Interviewer: The target is a DUF2288 domain-containing protein from Thioalkalivibrio, possibly just one domain of it. Where does the nanobody sit?

Designer: On a patch of helix, strand and loop that mixes hydrophobic and charged side chains. The structures here are computed, and every verdict on binding comes from a prediction of the interface, not a measurement.

Interviewer: Here is the target: MSEPSDLPVEPPADPEAEIPIEEEAGPIRWSELMPHFARGVVIRVAPELDLIEVARAFRDDATHEVSAWLTSGQVARASDEDARRWTEADPVFTAIVAAPWVLAQERTTAH

And the starting nanobody, our first running best: QVQLVESGGGLVQAGGSLRLSCAASGSFFGLYDMGWYRQAPGKQRELVAVITYNGGTNYADSVEGRSTISSDNAKNTVYLQLSSLKPEDTAVYYCNAFRGLSPSGAGDLDYWGQGTQVTVSS

The two are predicted to dock like this:
Amino acid sequence: MSEPSDLPVEPPADPEAEIPIEEEAGPIRWSELMPHFARGVVIRVAPELDLIEVARAFRDDATHEVSAWLTSGQVARASDEDARRWTEADPVFTAIVAAPWVLAQERTTAH
Amino acid sequence: QVQLVESGGGLVQAGGSLRLSCAASGSFFGLYDMGWYRQAPGKQRELVAVITYNGGTNYADSVEGRSTISSDNAKNTVYLQLSSLKPEDTAVYYCNAFRGLSPSGAGDLDYWGQGTQVTVSS
Repeated sequence: MSEPSDLPVEPPADPEAEIPIEEEAGPIRWSELMPHFARGVVIRVAPELDLIEVARAFRDDATHEVSAWLTSGQVARASDEDARRWTEADPVFTAIVAAPWVLAQERTTAH
Repeated sequence: QVQLVESGGGLVQAGGSLRLSCAASGSFFGLYDMGWYRQAPGKQRELVAVITYNGGTNYADSVEGRSTISSDNAKNTVYLQLSSLKPEDTAVYYCNAFRGLSPSGAGDLDYWGQGTQVTVSS
């Protein structure tokens, strides 16, 4: 009867508690994103940025990085002008949640 | 998490001016709309001015033409310049950070400062 020996190399609290952040991103049409825009929580992410990197910075409260993107305009709260354009085109976005925000990046199919 | 600290209140003679400051700390100041509210003794809190995240401004009728709201994003600070002050402007002035179409912030994740007293003597 030998084994209460604990092998602490394996942290037991970890395993599959979280899914990778990359798997939390998914497609969403403007028509499905619009209710979140109405609550003021949609963040437009420029197409040249890595959406997952931006989401990680938001979740980690990386204030310096996020402030730099806000200053450059590469990250911004979605505007009424954006909404009017998107209502006409009904584009598809790749989106990911960084509560309370919904980060959305237009897919590169059309303008 | 946004923390707001107001300053610049005090005692001022009627006809005078004050500039109130609201320093924001915490995450992502530029993603929020900012507002100034005031509450006079025995009255409900009322909106004074709003500046949206993209720079749009709106003023209550009671202070239009006598107030200016502005922001300095490099300092994460919002200002309210009040001029031609009247005794009726005596109140505690509060800074508020909010999102979307809910300017009072009730029911949303809004942040409020502790307030700064403005007293206008005649």

Numbering runs sequentially along each chain, with no antibody scheme. The first variant is G100→W, in the binder's CDR3.

Designer: G100 only grazes the target's R39, G40 and R77. With tryptophan there, the nanobody is a poorer predicted binder, and it has no reliable placement on the target. There may be too little room for so large a ring.

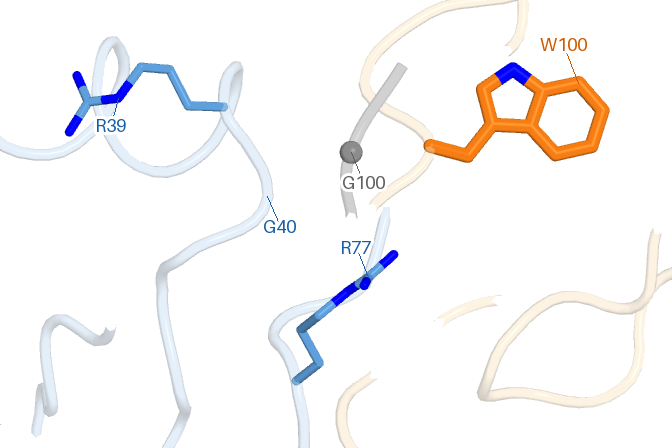
G100→W laid onto the earlier pose near R39, G40 and R77, with the old residue gray, the new one orange and target residues blue. Throughout, dashed lines are the polar contacts of just the one model drawn; the text goes by what most predictions agree on, which may be fewer bonds.

Interviewer: What about Y53→D, in CDR2?

Designer: Y53 lies against the target's R77 and hydrogen-bonds to the backbone of R77, A78 and S79. The variant is a poorer predicted binder, with an uncertain pose. Aspartate could in principle pair with arginine, but it probably cannot replace tyrosine's reach and flat surface.

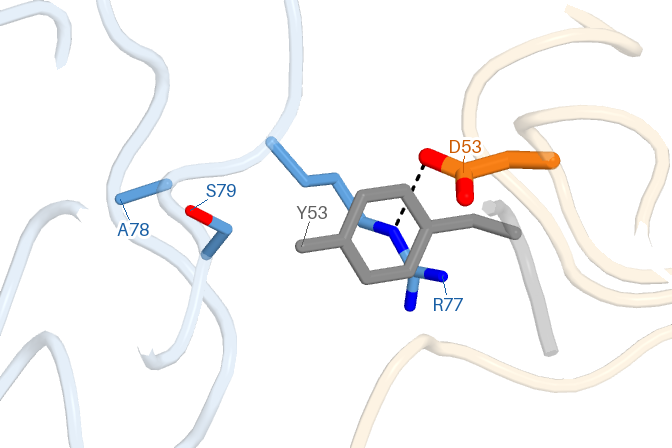
Y53→D beside the target's R77, A78 and S79.

Interviewer: And G26→E + L31→I, both in CDR1?

Designer: G26 has no lasting contact. L31 nestles among the target's I43, F58, L70 and W101, and its backbone hydrogen-bonds to R77. Together the mutations give a poorer predicted binder that lacks a dependable pose. Isoleucine branches closer to the backbone and may fit less well, but the glutamate could also be responsible.

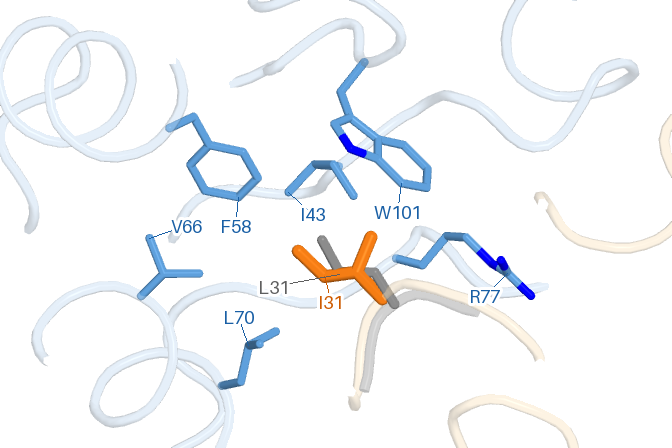
L31→I among the target's I43, F58, L70, R77 and W101.

Interviewer: Staying in CDR1, what does F28→H do?

Designer: F28 rests against the target's F58, D61 and V66. Histidine makes a poorer predicted binder, and its placement is unresolved. It keeps a ring but adds polarity, which probably suits F58 and V66 badly.

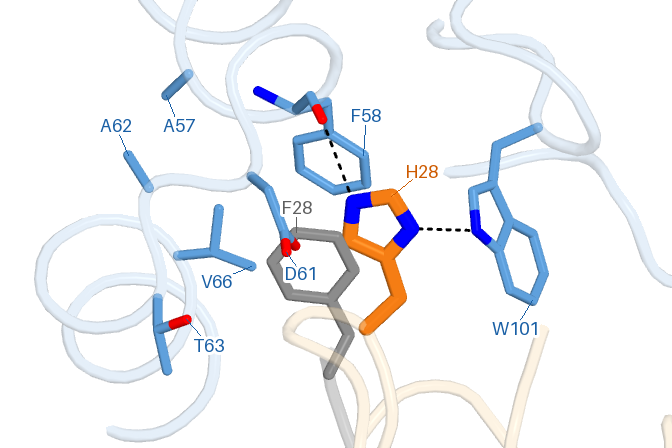
F28→H near the target's F58, D61 and V66.

Interviewer: How about F28→S + D33→Y?

Designer: F28 covers that same patch, and the binder's D33 forms a salt bridge with the target's R77. This is a far poorer predicted binder, with no trustworthy pose. Losing both a hydrophobic contact and a charge pair could explain the large drop, though their shares cannot be separated.

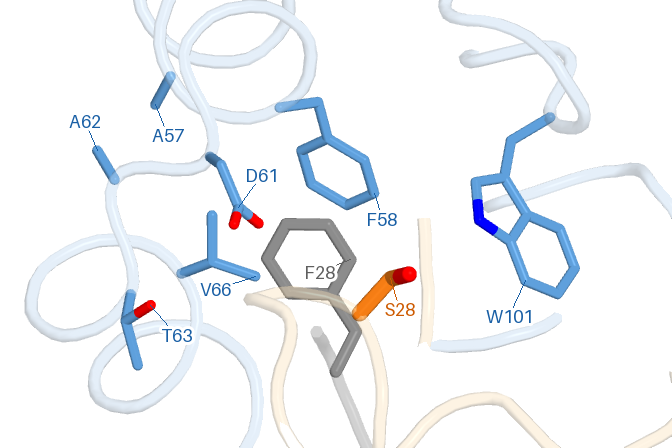
F28→S near the target's F58, D61 and V66.

Interviewer: Next is F28→Y + Y53→R.

Designer: These replace the ring against the target's F58, D61 and V66, and the ring against R77. The result is a poorer predicted binder whose position is in doubt. The new arginine might repel R77, or the added hydroxyl at 28 might be hard to accommodate.

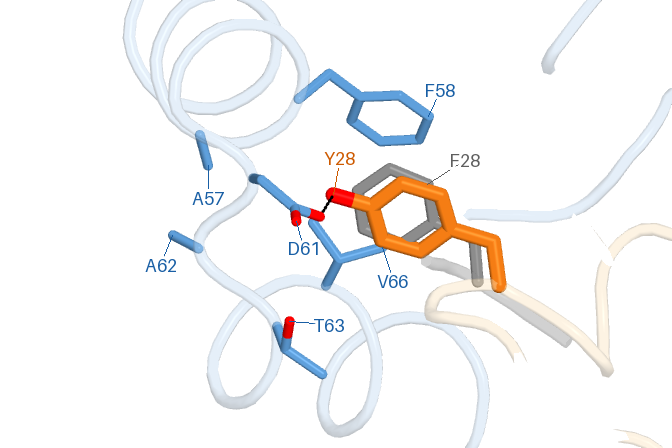
F28→Y beside the target's F58, D61 and V66.

Interviewer: What happens with F28→Q + L31→W?

Designer: Both original residues touch the target's F58, with F28 also reaching V66, and L31 reaching L70 and W101. Again we get a poorer predicted binder without a settled pose. Glutamine may be too polar, tryptophan too bulky, or both.

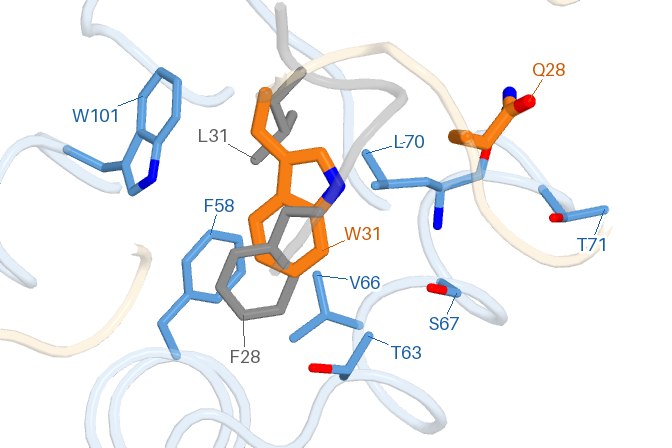
F28→Q + L31→W near the target's F58, V66, L70 and W101.

Interviewer: Back in CDR3, what about G100→P?

Designer: The glycine sits just within reach of the target's R39, G40 and R77. Proline yields a poorer predicted binder, and no clear pose emerges. Taken with tryptophan, that suggests this position needs glycine's small size or its backbone freedom.

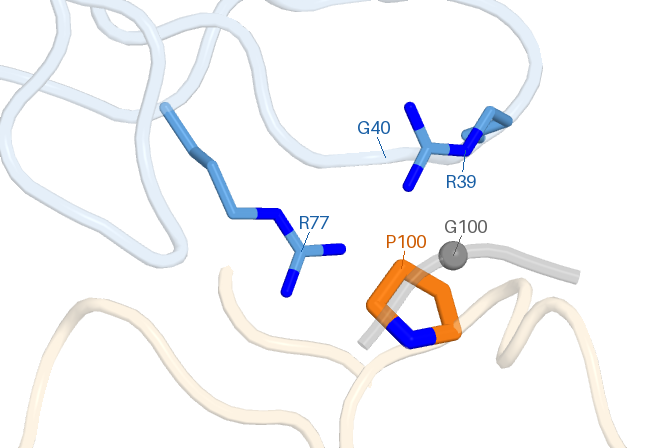
G100→P near the target's R39, G40 and R77.

Interviewer: Then G30→F + R99→I, in CDR1 and CDR3?

Designer: G30 only brushes the target's L70, while R99 leans on P100 and W101. The pair makes a better predicted binder and becomes the running best. F30 spreads over T63, V66 and L70, and I99 meets G40 and W101, although the binder's Y53 loses its hydrogen bond to the A78 backbone. Covering more helix surface may help, as may removing a positive charge near the target's arginines. This variant alone cannot apportion the credit.

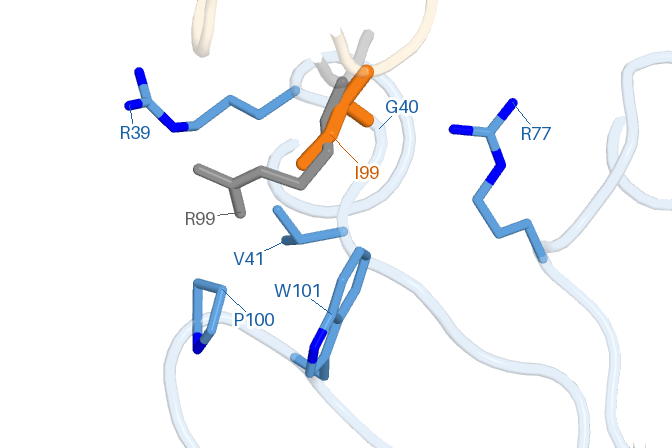
R99→I near the target's G40, P100 and W101.

Interviewer: From there, what does I99→Q do?

Designer: I99 sits against the target's G40 and W101. Glutamine leaves us with a poorer predicted binder, even though it keeps both contacts and adds a hydrogen bond to the G40 backbone. The contacts don't explain that. Perhaps a longer, flexible, polar side chain costs more to hold in place than the bond repays.

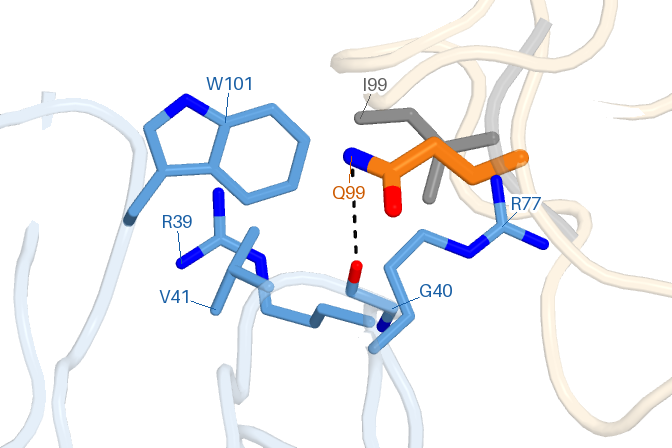
I99→Q beside the target's G40 and W101.

Interviewer: And Y32→T, in CDR1?

Designer: Y32 lies against the target's W101. The threonine variant is a far poorer predicted binder and cannot be placed with confidence. Since nothing else changes, the tyrosine looks important, probably because threonine is too short to replace its aromatic contact.

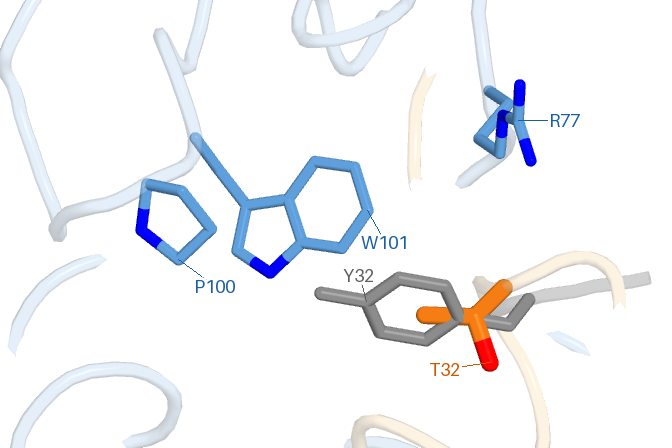
Y32→T near the target's R77, P100 and W101.

Interviewer: What about I99→T?

Designer: The running best still has isoleucine touching the target's G40 and W101. Threonine gives a better predicted binder, so it is carried forward. T99 keeps those contacts, adds one with R77, and hydrogen-bonds to the R39 backbone. Unlike glutamine, it shares isoleucine's branching near the backbone, so it plausibly adds a polar bond while staying compact.

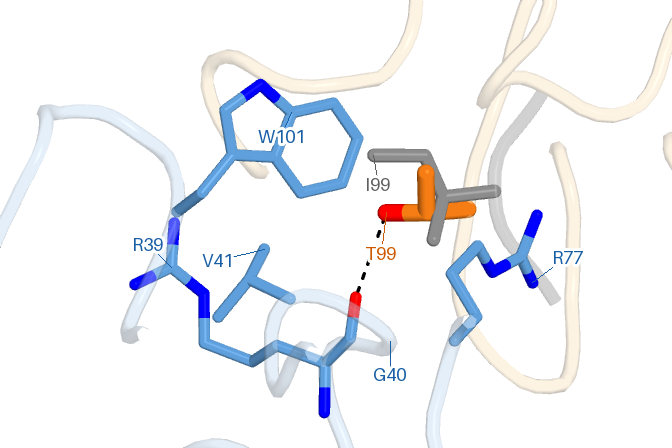
I99→T among the target's R39, G40, R77 and W101.

Interviewer: Now F30→G, restoring the original residue.

Designer: At this point F30 touches the target's T63, V66, S67 and L70. Reverting it produces a poorer predicted binder, with only a faint L70 contact left at that position. This isolates one half of the earlier pair: the phenylalanine contributes in its own right, probably by covering the helix face.

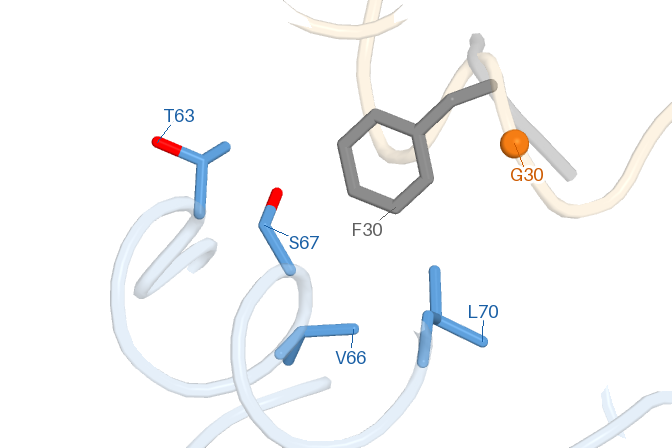
F30→G beside the target's T63, V66, S67 and L70.

Interviewer: How does F28→L fare?

Designer: F28 is still against the target's F58, D61 and V66. With leucine the design is a better predicted binder, and it takes over as the running best. L28 keeps all those neighbours, and its backbone now hydrogen-bonds to D61. Set beside histidine, this suggests hydrophobicity matters more here than a ring, and the smaller side chain may let the loop settle closer.

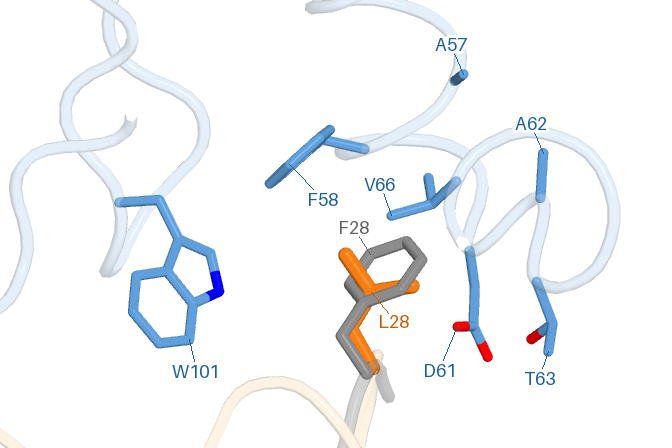
F28→L near the target's F58, D61 and V66.

Interviewer: And F30→S?

Designer: F30 now lies over the target's T63, V66 and L70. A poorer predicted binder results, with serine hardly reaching L70. The binder's S27 gains contact with D61 and its L31 with I43, but L28 loses its backbone hydrogen bond to D61. Like glycine, serine seems too small to cover the helix.

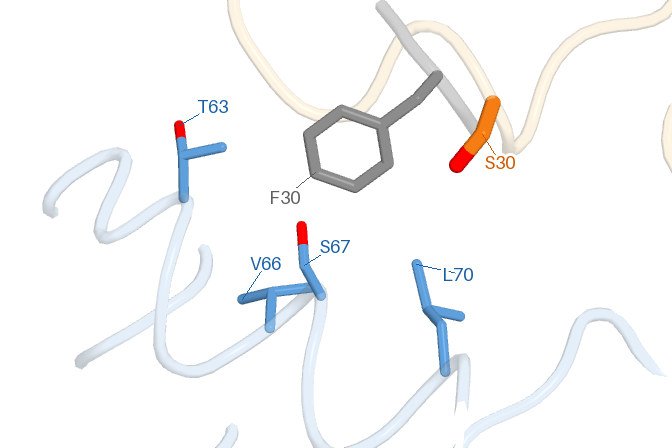
F30→S beside the target's T63, V66 and L70.

Interviewer: What about its CDR1 neighbour, F29→I?

Designer: F29 has no persistent contact with the target. The variant is a better predicted binder and becomes the running best. I29 makes no steady contact either, and a salt bridge between the binder's D108 and the target's R39 disappears, so the contacts don't account for the gain. An effect on the loop's shape is possible, but that is a guess.

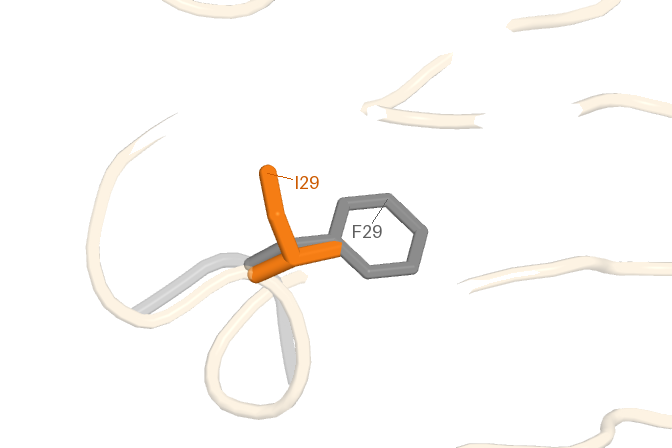
F29→I, with no target residue close enough to be drawn.

Interviewer: Which design is best overall?

Designer: That one, carrying F28→L + F29→I + G30→F + R99→T. It is a far better predicted binder than the start, and its modelled interface is confident. Its sequence is: QVQLVESGGGLVQAGGSLRLSCAASGSLIFLYDMGWYRQAPGKQRELVAVITYNGGTNYADSVEGRSTISSDNAKNTVYLQLSSLKPEDTAVYYCNAFTGLSPSGAGDLDYWGQGTQVTVSS

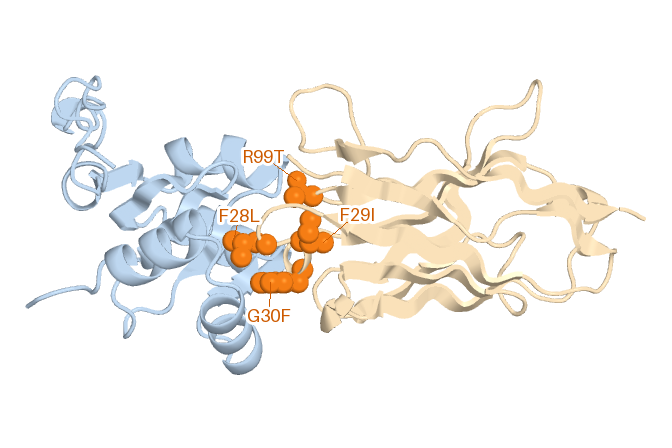
The final complex, with the target pale blue, the binder pale orange and side chains that differ from the start as orange spheres.

Interviewer: So what does this target want from a binder?

Designer: The predictions favor a hydrophobic CDR1 over the target's F58, V66, L70 and W101. That means leucine at binder position 28, a large nonpolar side chain such as phenylalanine at 30, and tyrosine at 32. L31 fits among the same target residues, though it is only ever changed alongside another position. Isoleucine is preferred to phenylalanine at 29, for unclear reasons.

Polar contacts accompany that core. The binder's S27 and the L28 backbone hydrogen-bond to the target's D61. The target's R77 forms a salt bridge with D33 and hydrogen-bonds with Y53 and the L31 backbone. In CDR3, the predictions favor a compact threonine at 99, bonded to the R39 backbone, and glycine at 100, while L109 rests against the target's V41 and P100.

They argue against histidine at 28, tiny residues at 30, trading the tyrosines at 32 or 53 for short polar side chains, glutamine at 99, and bulk or rigidity at 100. An extra hydrogen bond seems to improve predicted binding only when the side chain also fits.